# Reading a nanobody's interface with a bacterial exoribonuclease domain

The surface covered by this nanobody combines helices, strands and loops, with charged and oily side chains close together. It belongs to a bacterial 3'-5' exoribonuclease Rv2179c-like domain-containing protein. Every structure and outcome here is a computer prediction, not a laboratory measurement.

Target sequence: MKNIMLDIETLGSSSNAAIISIGAVYFDKQGLGREFYRNIDFDSSLLAGGTVCGETLKWWFQQNEYARSSLLTNQKPLRDVLIEFREFCAPDAKVWGNGVGFDNTILASAYKRLYMNTPWAFYNDRCYRTIKNLFSDIELERLGIHHNALDDAKSQANHLIAIANQYGVEL

Starting nanobody: QVQLQESGGGLVQAGGSLRLSCAASGSISIINEMGWYRQAPGKQRELVAVIDLGLATYADSVKGRFTISRDNAKNTVYLQMDSLRPEDTAVYYCNAVRYKYFEKEYWGQGTQVTVSS

Predicted complex (target, then binder):
């Protein structure tokens, strides 16, 4: 059984928001596995019908320079990144979002707008945020740059592993 | 900018059922998660059930007895409470969450549920 922790960064908060970064990491109760990290060319995400929200832009301007600058390195077109993520995602993978109605929804919307199938089955959608809230006595320890998609995905995966090991939550 | 209106609380005998409703209005397109929390006298507010993208999750104390559902067309979340027990007596609060980037929680005013022995 294979688990992926997914974290995305966007230019808006709606279900069709423009995606600008995808971070993901495989994990199980024993630890972290393969990683995926891609920054996305902003124009390619917008041309694919992704939306921008002024409040989200304002929020990005309020973040520290390292968080913003990490988005600008090694950008690739959205379609190429979605193809690479499809190859990364095992067909039976459980995909965990924070929450699922944000990460999983927005990523699935991007696939749909480009006439591509999502690489995971809808019944494998999982919500890390809900589990975190059920077991609030175990706290998240952040790694690396907060609001970097991969660093956040890894921090969330380690947190969920700790919860699963202590409380027997099935992954 | 998001308002939550709860309904359906009241007095019920042990073993009975109630259905709570919570209608969301205002800037609802940014809401990802909706759910129910409860607070008994002298206790901390605790999660009862949440639903996000059709994925429902329950506190252990209510699994198999409570069912959460969401009508996206009406922007309403429901809590069907069956096999009620006196320990389910609490004020039940509707909750809605906007995730990223200005993460925010919205709360209803609460509705009293009282389960008599």
């Amino acid at each position: 059984m294979k688990n992926i922790m997914l974290d995305i960064e966007t230019l808006g908060s709606s279900s069709n928001a423009a995606i600008i970064s995808i971070g993901a990491v495989y994990f199980d109760k024993q630890g972290l596995g393969r990683e995926f990290y891609r920054n996305i060319d902003f124009d390619s995400s917008l041309l694919a019908g992704g939306t921008v929200c002024g409040e989200t832009l304002k929020w990005w301007f309020q973040q520290n320079e390292y968080a913003r600058s990490s988005l600008l390195t090694n950008q690739k077109p959205l379609r190429d990144v979605l193809i690479e993520f499809r190859e990364f995602c095992a067909p039976d993978a459980k995909v965990w979002g924070n929450g699922v109605g944000f990460d999983n929804t927005i990523l699935a919307s991007a696939y749909k707008r480009l006439y591509m199938n999502t690489p995971w089955a809808f019944y494998n959608d999982r919500c890390y945020r809900t589990i975190k809230n059920l077991f609030s006595d175990i706290e998240l320890e952040r790694l690396g740059i907060h609001h970097n998609a991969l660093d956040d995905a890894k921090s969330q995966a380690n947190h969920l592993i700790a919860i699963a090991n202590q409380y027997g939550v099935e992954l | 900018q998001v308002q939550l209106q709860e309904s359906g609380g009241g007095l019920v005998q042990a073993g009975g059922s109630l259905r709570l409703s919570c209608a969301a209005s205002g800037s609802i397109s940014i809401i990802n998660e909706m759910g129910w929390y409860r607070q008994a006298p002298g206790k901390q507010r605790e999660l009862v059930a949440v639903i996000d993208l059709g994925l429902a999750t329950y506190a252990d104390s209510v699994k198999g007895r409570f069912t959460i559902s969401r009508d996206n067309a009406k922007n309403t979340v429901y809590l069907q409470m069956d096999s009620l027990r006196p320990e389910d007596t609490a004020v039940y609060y509707c909750n809605a969450v906007r995730y990223k980037y200005f993460e925010k929680e919205y709360w209803g005013q609460g509705t009293q549920v009282t389960v008599s022995s």

Residues are numbered sequentially along each chain, not by an antibody scheme. Mutations are always in the binder, and each variant is built from and compared with the incumbent, the best design so far.

## 1. V50N

Q: The binder's Val50, in CDR2, rests against the target's Thr130. What does V50N do?

A: It ranks worse, and the starting design stays. The variant has no reliable predicted placement. Valine probably offers threonine's methyl group a nonpolar partner that asparagine's amide cannot replace.

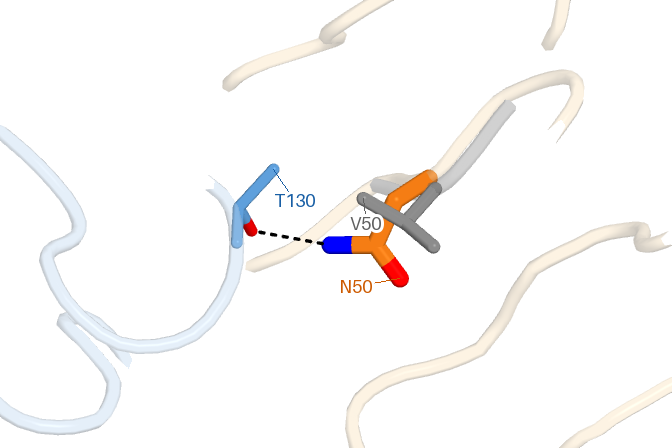
V50N beside the target's Thr130, with the old side chain gray, the new one orange and target residues blue. Here and below, any dashes link polar atoms that lie close in one sampled model; the description keeps to bonds found in a majority of the models.

## 2. E33D

Q: Glu33, in the binder's CDR1, only grazes the target's Arg129, Thr130 and Asn133. How does E33D fare?

A: This variant is expected to be a weaker binder and is dropped. Its position on the target is uncertain, and such faint original contacts do not explain the loss. Perhaps the shorter side chain holds its charge somewhere awkward.

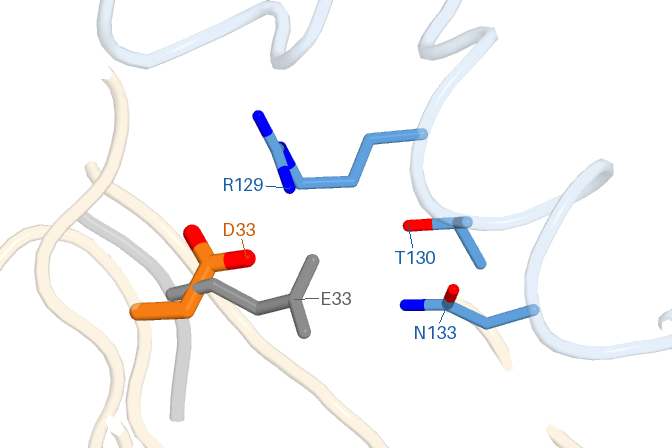
E33D with the target's Arg129, Thr130 and Asn133.

## 3. V97I

Q: The binder's Val97, in CDR3, brushes the target's Arg129. What follows from V97I?

A: The ranking is about the same, so the incumbent stands. Isoleucine makes no consistent contact with the target, and its extra carbon apparently finds nothing useful to do.

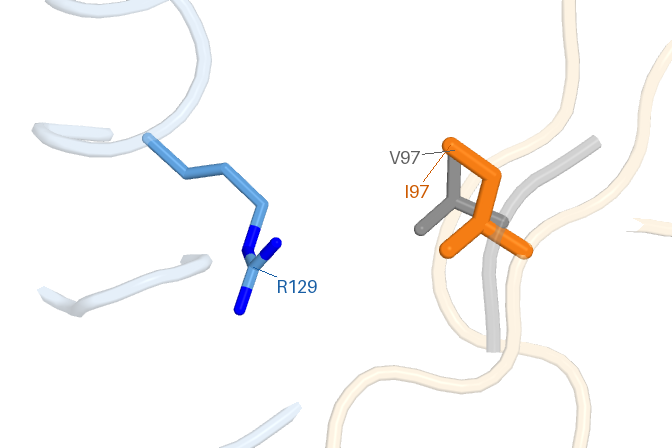
V97I near the target's Arg129.

## 4. Y101Q

Q: Tyr101, in the binder's CDR3, hydrogen-bonds to the target's Glu9 and the backbone of Thr10, and lies against Thr10, Thr56, Trp59 and Trp60. What happens with Y101Q?

A: The mutation is predicted to diminish binding sharply and is discarded. No dependable pose emerges. Glutamine can form hydrogen bonds, but it likely lacks the reach and broad aromatic face that suit this tryptophan-lined pocket.

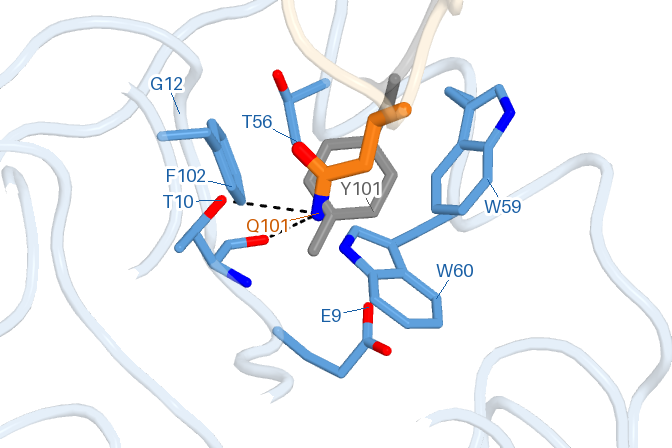
Y101Q among target residues including Glu9, Thr10, Trp59 and Trp60.

## 5. Y101R

Q: Y101R puts a long, positive side chain in place of the same tyrosine, beside the target's Glu9 and tryptophans. How does it compare?

A: It ranks far worse, leaving the incumbent in place. The complex cannot be modelled with confidence. Arginine could in principle pair with Glu9, but a flexible, charged chain seems a poor substitute for a rigid ring here.

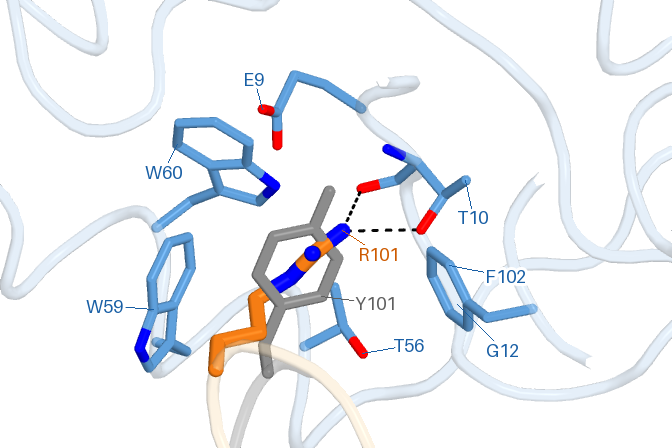
Y101R with nearby target residues, including Glu9, Thr56, Trp59 and Trp60.

## 6. D52K + K100Y + F102V

Q: The binder's Asp52 touches the target's Val100 and hydrogen-bonds to the Gly101 backbone. Its Lys100 forms salt bridges with Asp7 and Glu9, bonds to the Ile8 backbone and meets the target's Phe102. The binder's own Phe102 leans on Glu55 and Trp59. What comes of D52K + K100Y + F102V?

A: A much weaker binder is expected, and the variant is set aside. It finds no settled pose. Removing the positive charge beside the target's acidic residues is a plausible cause, but the blame cannot be divided among these mutations.

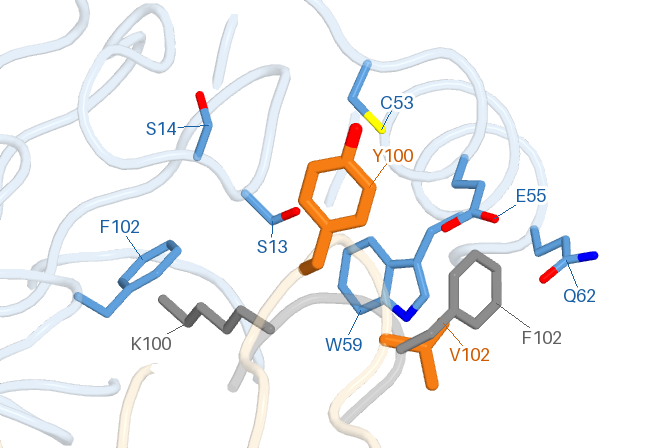
K100Y + F102V overlaid on the earlier design's pose, near the target's Glu55, Trp59 and Phe102.

## 7. E33A

Q: The binder's Glu33 sits in light contact with the target's Arg129, Thr130 and Asn133. What about E33A?

A: It ranks far better and becomes the incumbent. Alanine has no lasting target contact, and the binder's Leu53 loses touch with the target's Val100, so contacts do not explain the gain. Possibly an acid here sheds water without finding a good partner. That would fit aspartate's result, since shortening the side chain helps only when the charge goes too.

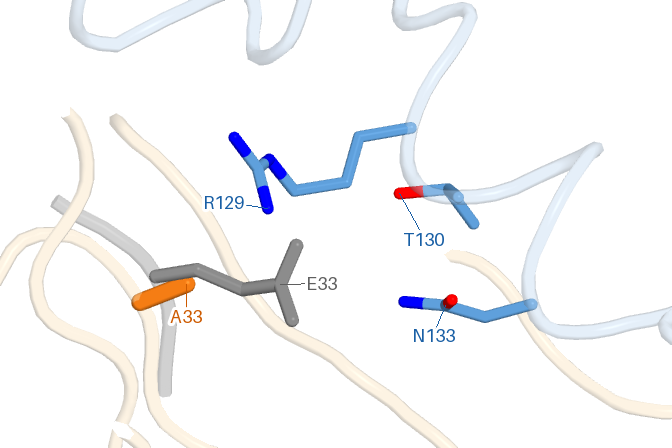
E33A alongside the target's Arg129, Thr130 and Asn133.

## 8. L53A

Q: In the incumbent, CDR2's Leu53 lies against the target's Gly101 and Thr105. What is the effect of L53A?

A: The mutation is predicted to boost binding and is carried forward with E33A. Alanine only skims those residues. Elsewhere, the binder's Leu55 gains contact with the target's Arg126, while Tyr101 stops pressing on the target's Thr10. Less bulk may let CDR2 settle more comfortably.

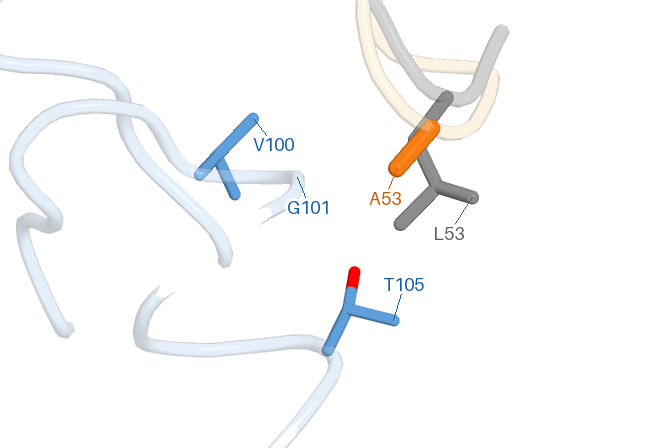
L53A with the target's Val100, Gly101 and Thr105.

## 9. D52T + Y58W + Y101E

Q: The binder's Asp52 now bonds to the backbone of the target's Val100 and Gly101, and Tyr58 grazes the target's Leu134. Tyr101 occupies its pocket, with an added backbone hydrogen bond to Trp59. Where does D52T + Y58W + Y101E land?

A: Far worse in the ranking, so none of these mutations is kept. The pose is unresolved. Glutamate at 101 removes the ring and could repel the target's Glu9, though the other mutations may also contribute.

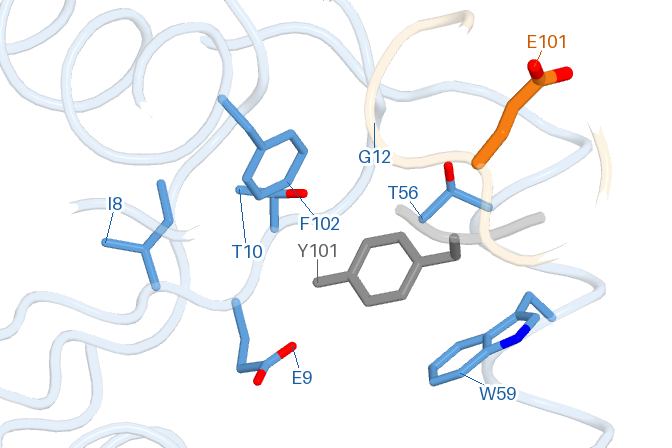
Y101E superimposed on the earlier design's pose, near the target's Glu9, Thr10, Thr56 and Trp59.

## 10. I28T + R98L + F102H

Q: The binder's Ile28 has no regular target contact, Arg98 forms a salt bridge with the target's Glu55, and the binder's Phe102 rests on Glu55 and Trp59. How does I28T + R98L + F102H do?

A: It is expected to be a stronger binder and takes over as incumbent. Thr28 stays clear of the target, Leu98 brushes Arg129, and His102 hydrogen-bonds to Ser13. The binder's Asn32 gains hydrogen bonds to the target's Arg129 and Gly101 backbone, and Asp52 gains a salt bridge with Arg129.

Meanwhile, the binder's Tyr99 leaves the target's Gly99 and Arg129, and Tyr101 loses its backbone bond to Trp59. The new polar network may outweigh these losses and the Glu55 bridge, but no single mutation can be credited.

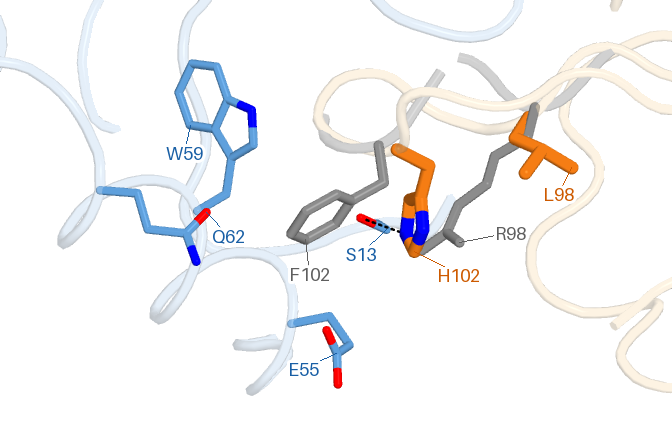
R98L + F102H with the target's Ser13, Glu55, Trp59 and Gln62.

## 11. D52I + K100N + E103Y

Q: The binder's Asp52 engages the target's Val100, Gly101 and Arg129, and Lys100 pairs with Asp7 and Glu9. Glu103, which initially bridged to Arg129, now only grazes Trp59. What does D52I + K100N + E103Y bring?

A: Binding is predicted to diminish greatly, and the incumbent holds. No trustworthy arrangement is found. Neutral residues at 52 and 100 cannot keep the salt bridges, a likely cost, although each mutation's share is unknown.

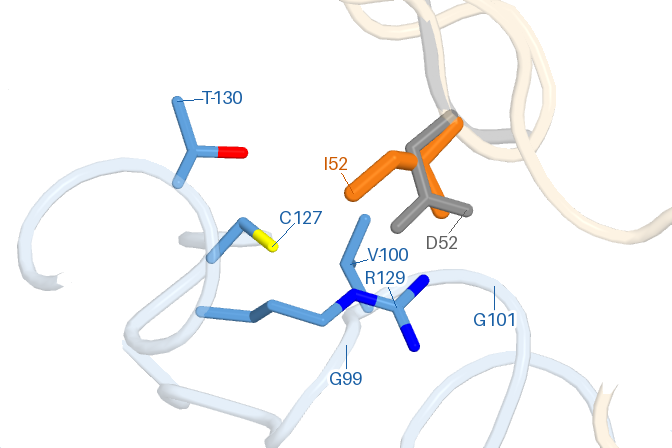
D52I placed on the earlier design's pose, beside the target's Val100, Gly101 and Arg129.

## 12. L55R

Q: Leu55, in the binder's CDR2, nestles against the target's Val100 and Arg126. How is L55R received?

A: It ranks far worse and is not adopted. The prediction leaves its placement in doubt. Leucine suits valine and the hydrocarbon stem of Arg126, whereas arginine probably disturbs that fit and brings like charges together.

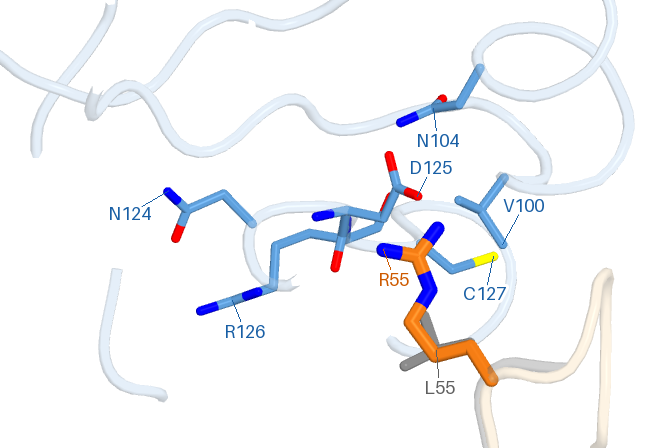
L55R with target residues including Val100, Asp125 and Arg126.

## 13. D52Y

Q: The binder's Asp52 touches the target's Val100, bonds to the backbone there and at Gly101, and pairs with Arg129. What does D52Y do by itself?

A: The variant is expected to be a far weaker binder, so aspartate stays. No convincing pose appears. A compact carboxylate seems suited to reaching both backbone and arginine, while tyrosine is bulky and uncharged. Losing aspartate may also have hurt the earlier combinations with lysine, threonine or isoleucine here.

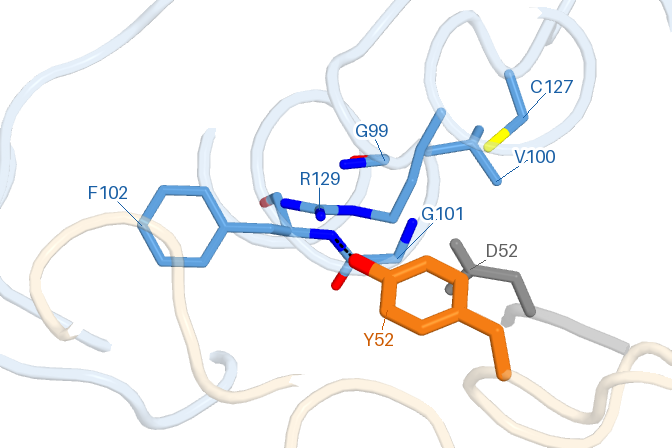
D52Y near the target's Val100, Gly101, Phe102 and Arg129.

## 14. V97A

Q: The binder's Val97 now sits against the target's Arg129. What results from V97A?

A: The ranking hardly moves, and the incumbent remains. Alanine just reaches Arg129, and the binder's Tyr99 loses a hydrogen bond to the target's Ser15 backbone. With isoleucine also neutral, side-chain size here appears to matter little.

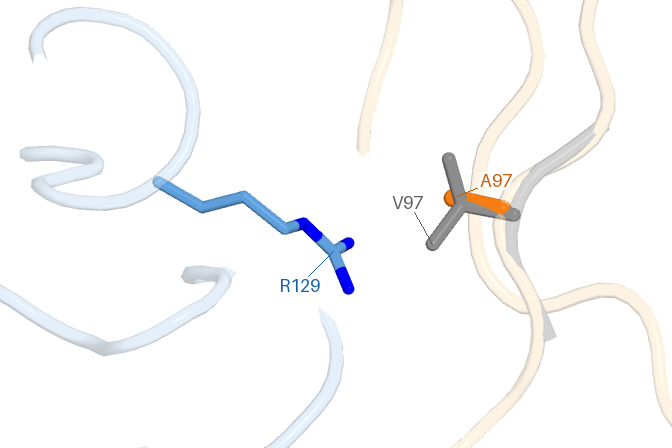
V97A next to the target's Arg129.

## 15. Y101F

Q: The binder's Tyr101 bonds to the target's Glu9 and Thr10 backbone while touching Thr10, Thr56, Trp59 and Trp60. What happens when Y101F removes its hydroxyl?

A: The variant ranks worse and is not kept. Phenylalanine retains the ring contacts and adds the target's Gly12 and Phe102, but the hydrogen bonds vanish, as does Tyr99's bond to the target's Ser15. Since glutamine and arginine cost much more, the ring probably secures the fit and the hydroxyl strengthens it.

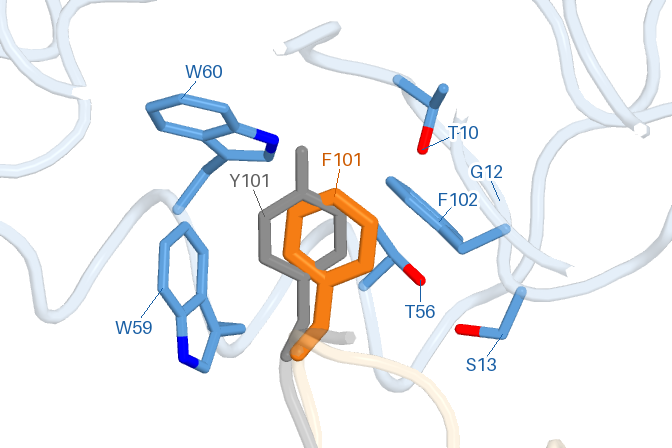
Y101F among target residues including Thr10, Gly12, Trp59 and Trp60.

## What this target wants

The best design is variant 10, carrying I28T + E33A + L53A + R98L + F102H. It ranks far better than the start, with a confidently modelled interface.

Final sequence: QVQLQESGGGLVQAGGSLRLSCAASGSTSIINAMGWYRQAPGKQRELVAVIDAGLATYADSVKGRFTISRDNAKNTVYLQMDSLRPEDTAVYYCNAVLYKYHEKEYWGQGTQVTVSS

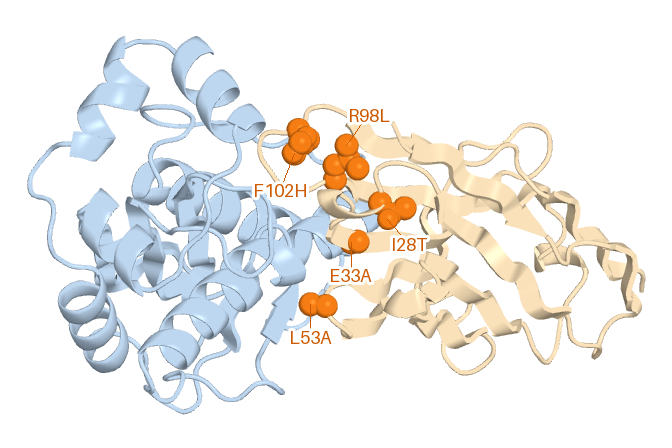
The whole final complex, with the target pale blue, the binder pale orange and side chains that differ from the start as orange spheres.

In CDR3, the predictions favor tyrosine at 101, with its ring against the target's tryptophans and its hydroxyl available to Glu9 and Thr10. They also support a positive Lys100 facing the target's Asp7 and Glu9, though it was changed only in combinations. The binder's Tyr99 and His102 engage the target's loop around Ser13, while position 97 accepts alanine, valine or isoleucine.

In CDR2, they favor a small acid at 52 for the target's Arg129 and nearby backbone, supported by Asn32 from CDR1. Nonpolar residues suit position 50, against Thr130, and position 55, against Val100 and Arg126. The binder's Leu47 and Thr57 extend the contact along the target's helix from Thr130 to Leu134.

Alanine is preferred at 33 and 53, even though it touches the target less. The predictions argue against an acid at 33, a polar amide at 50, a bulky neutral residue at 52, a positive charge at 55, and giving up either the ring or the hydroxyl at 101.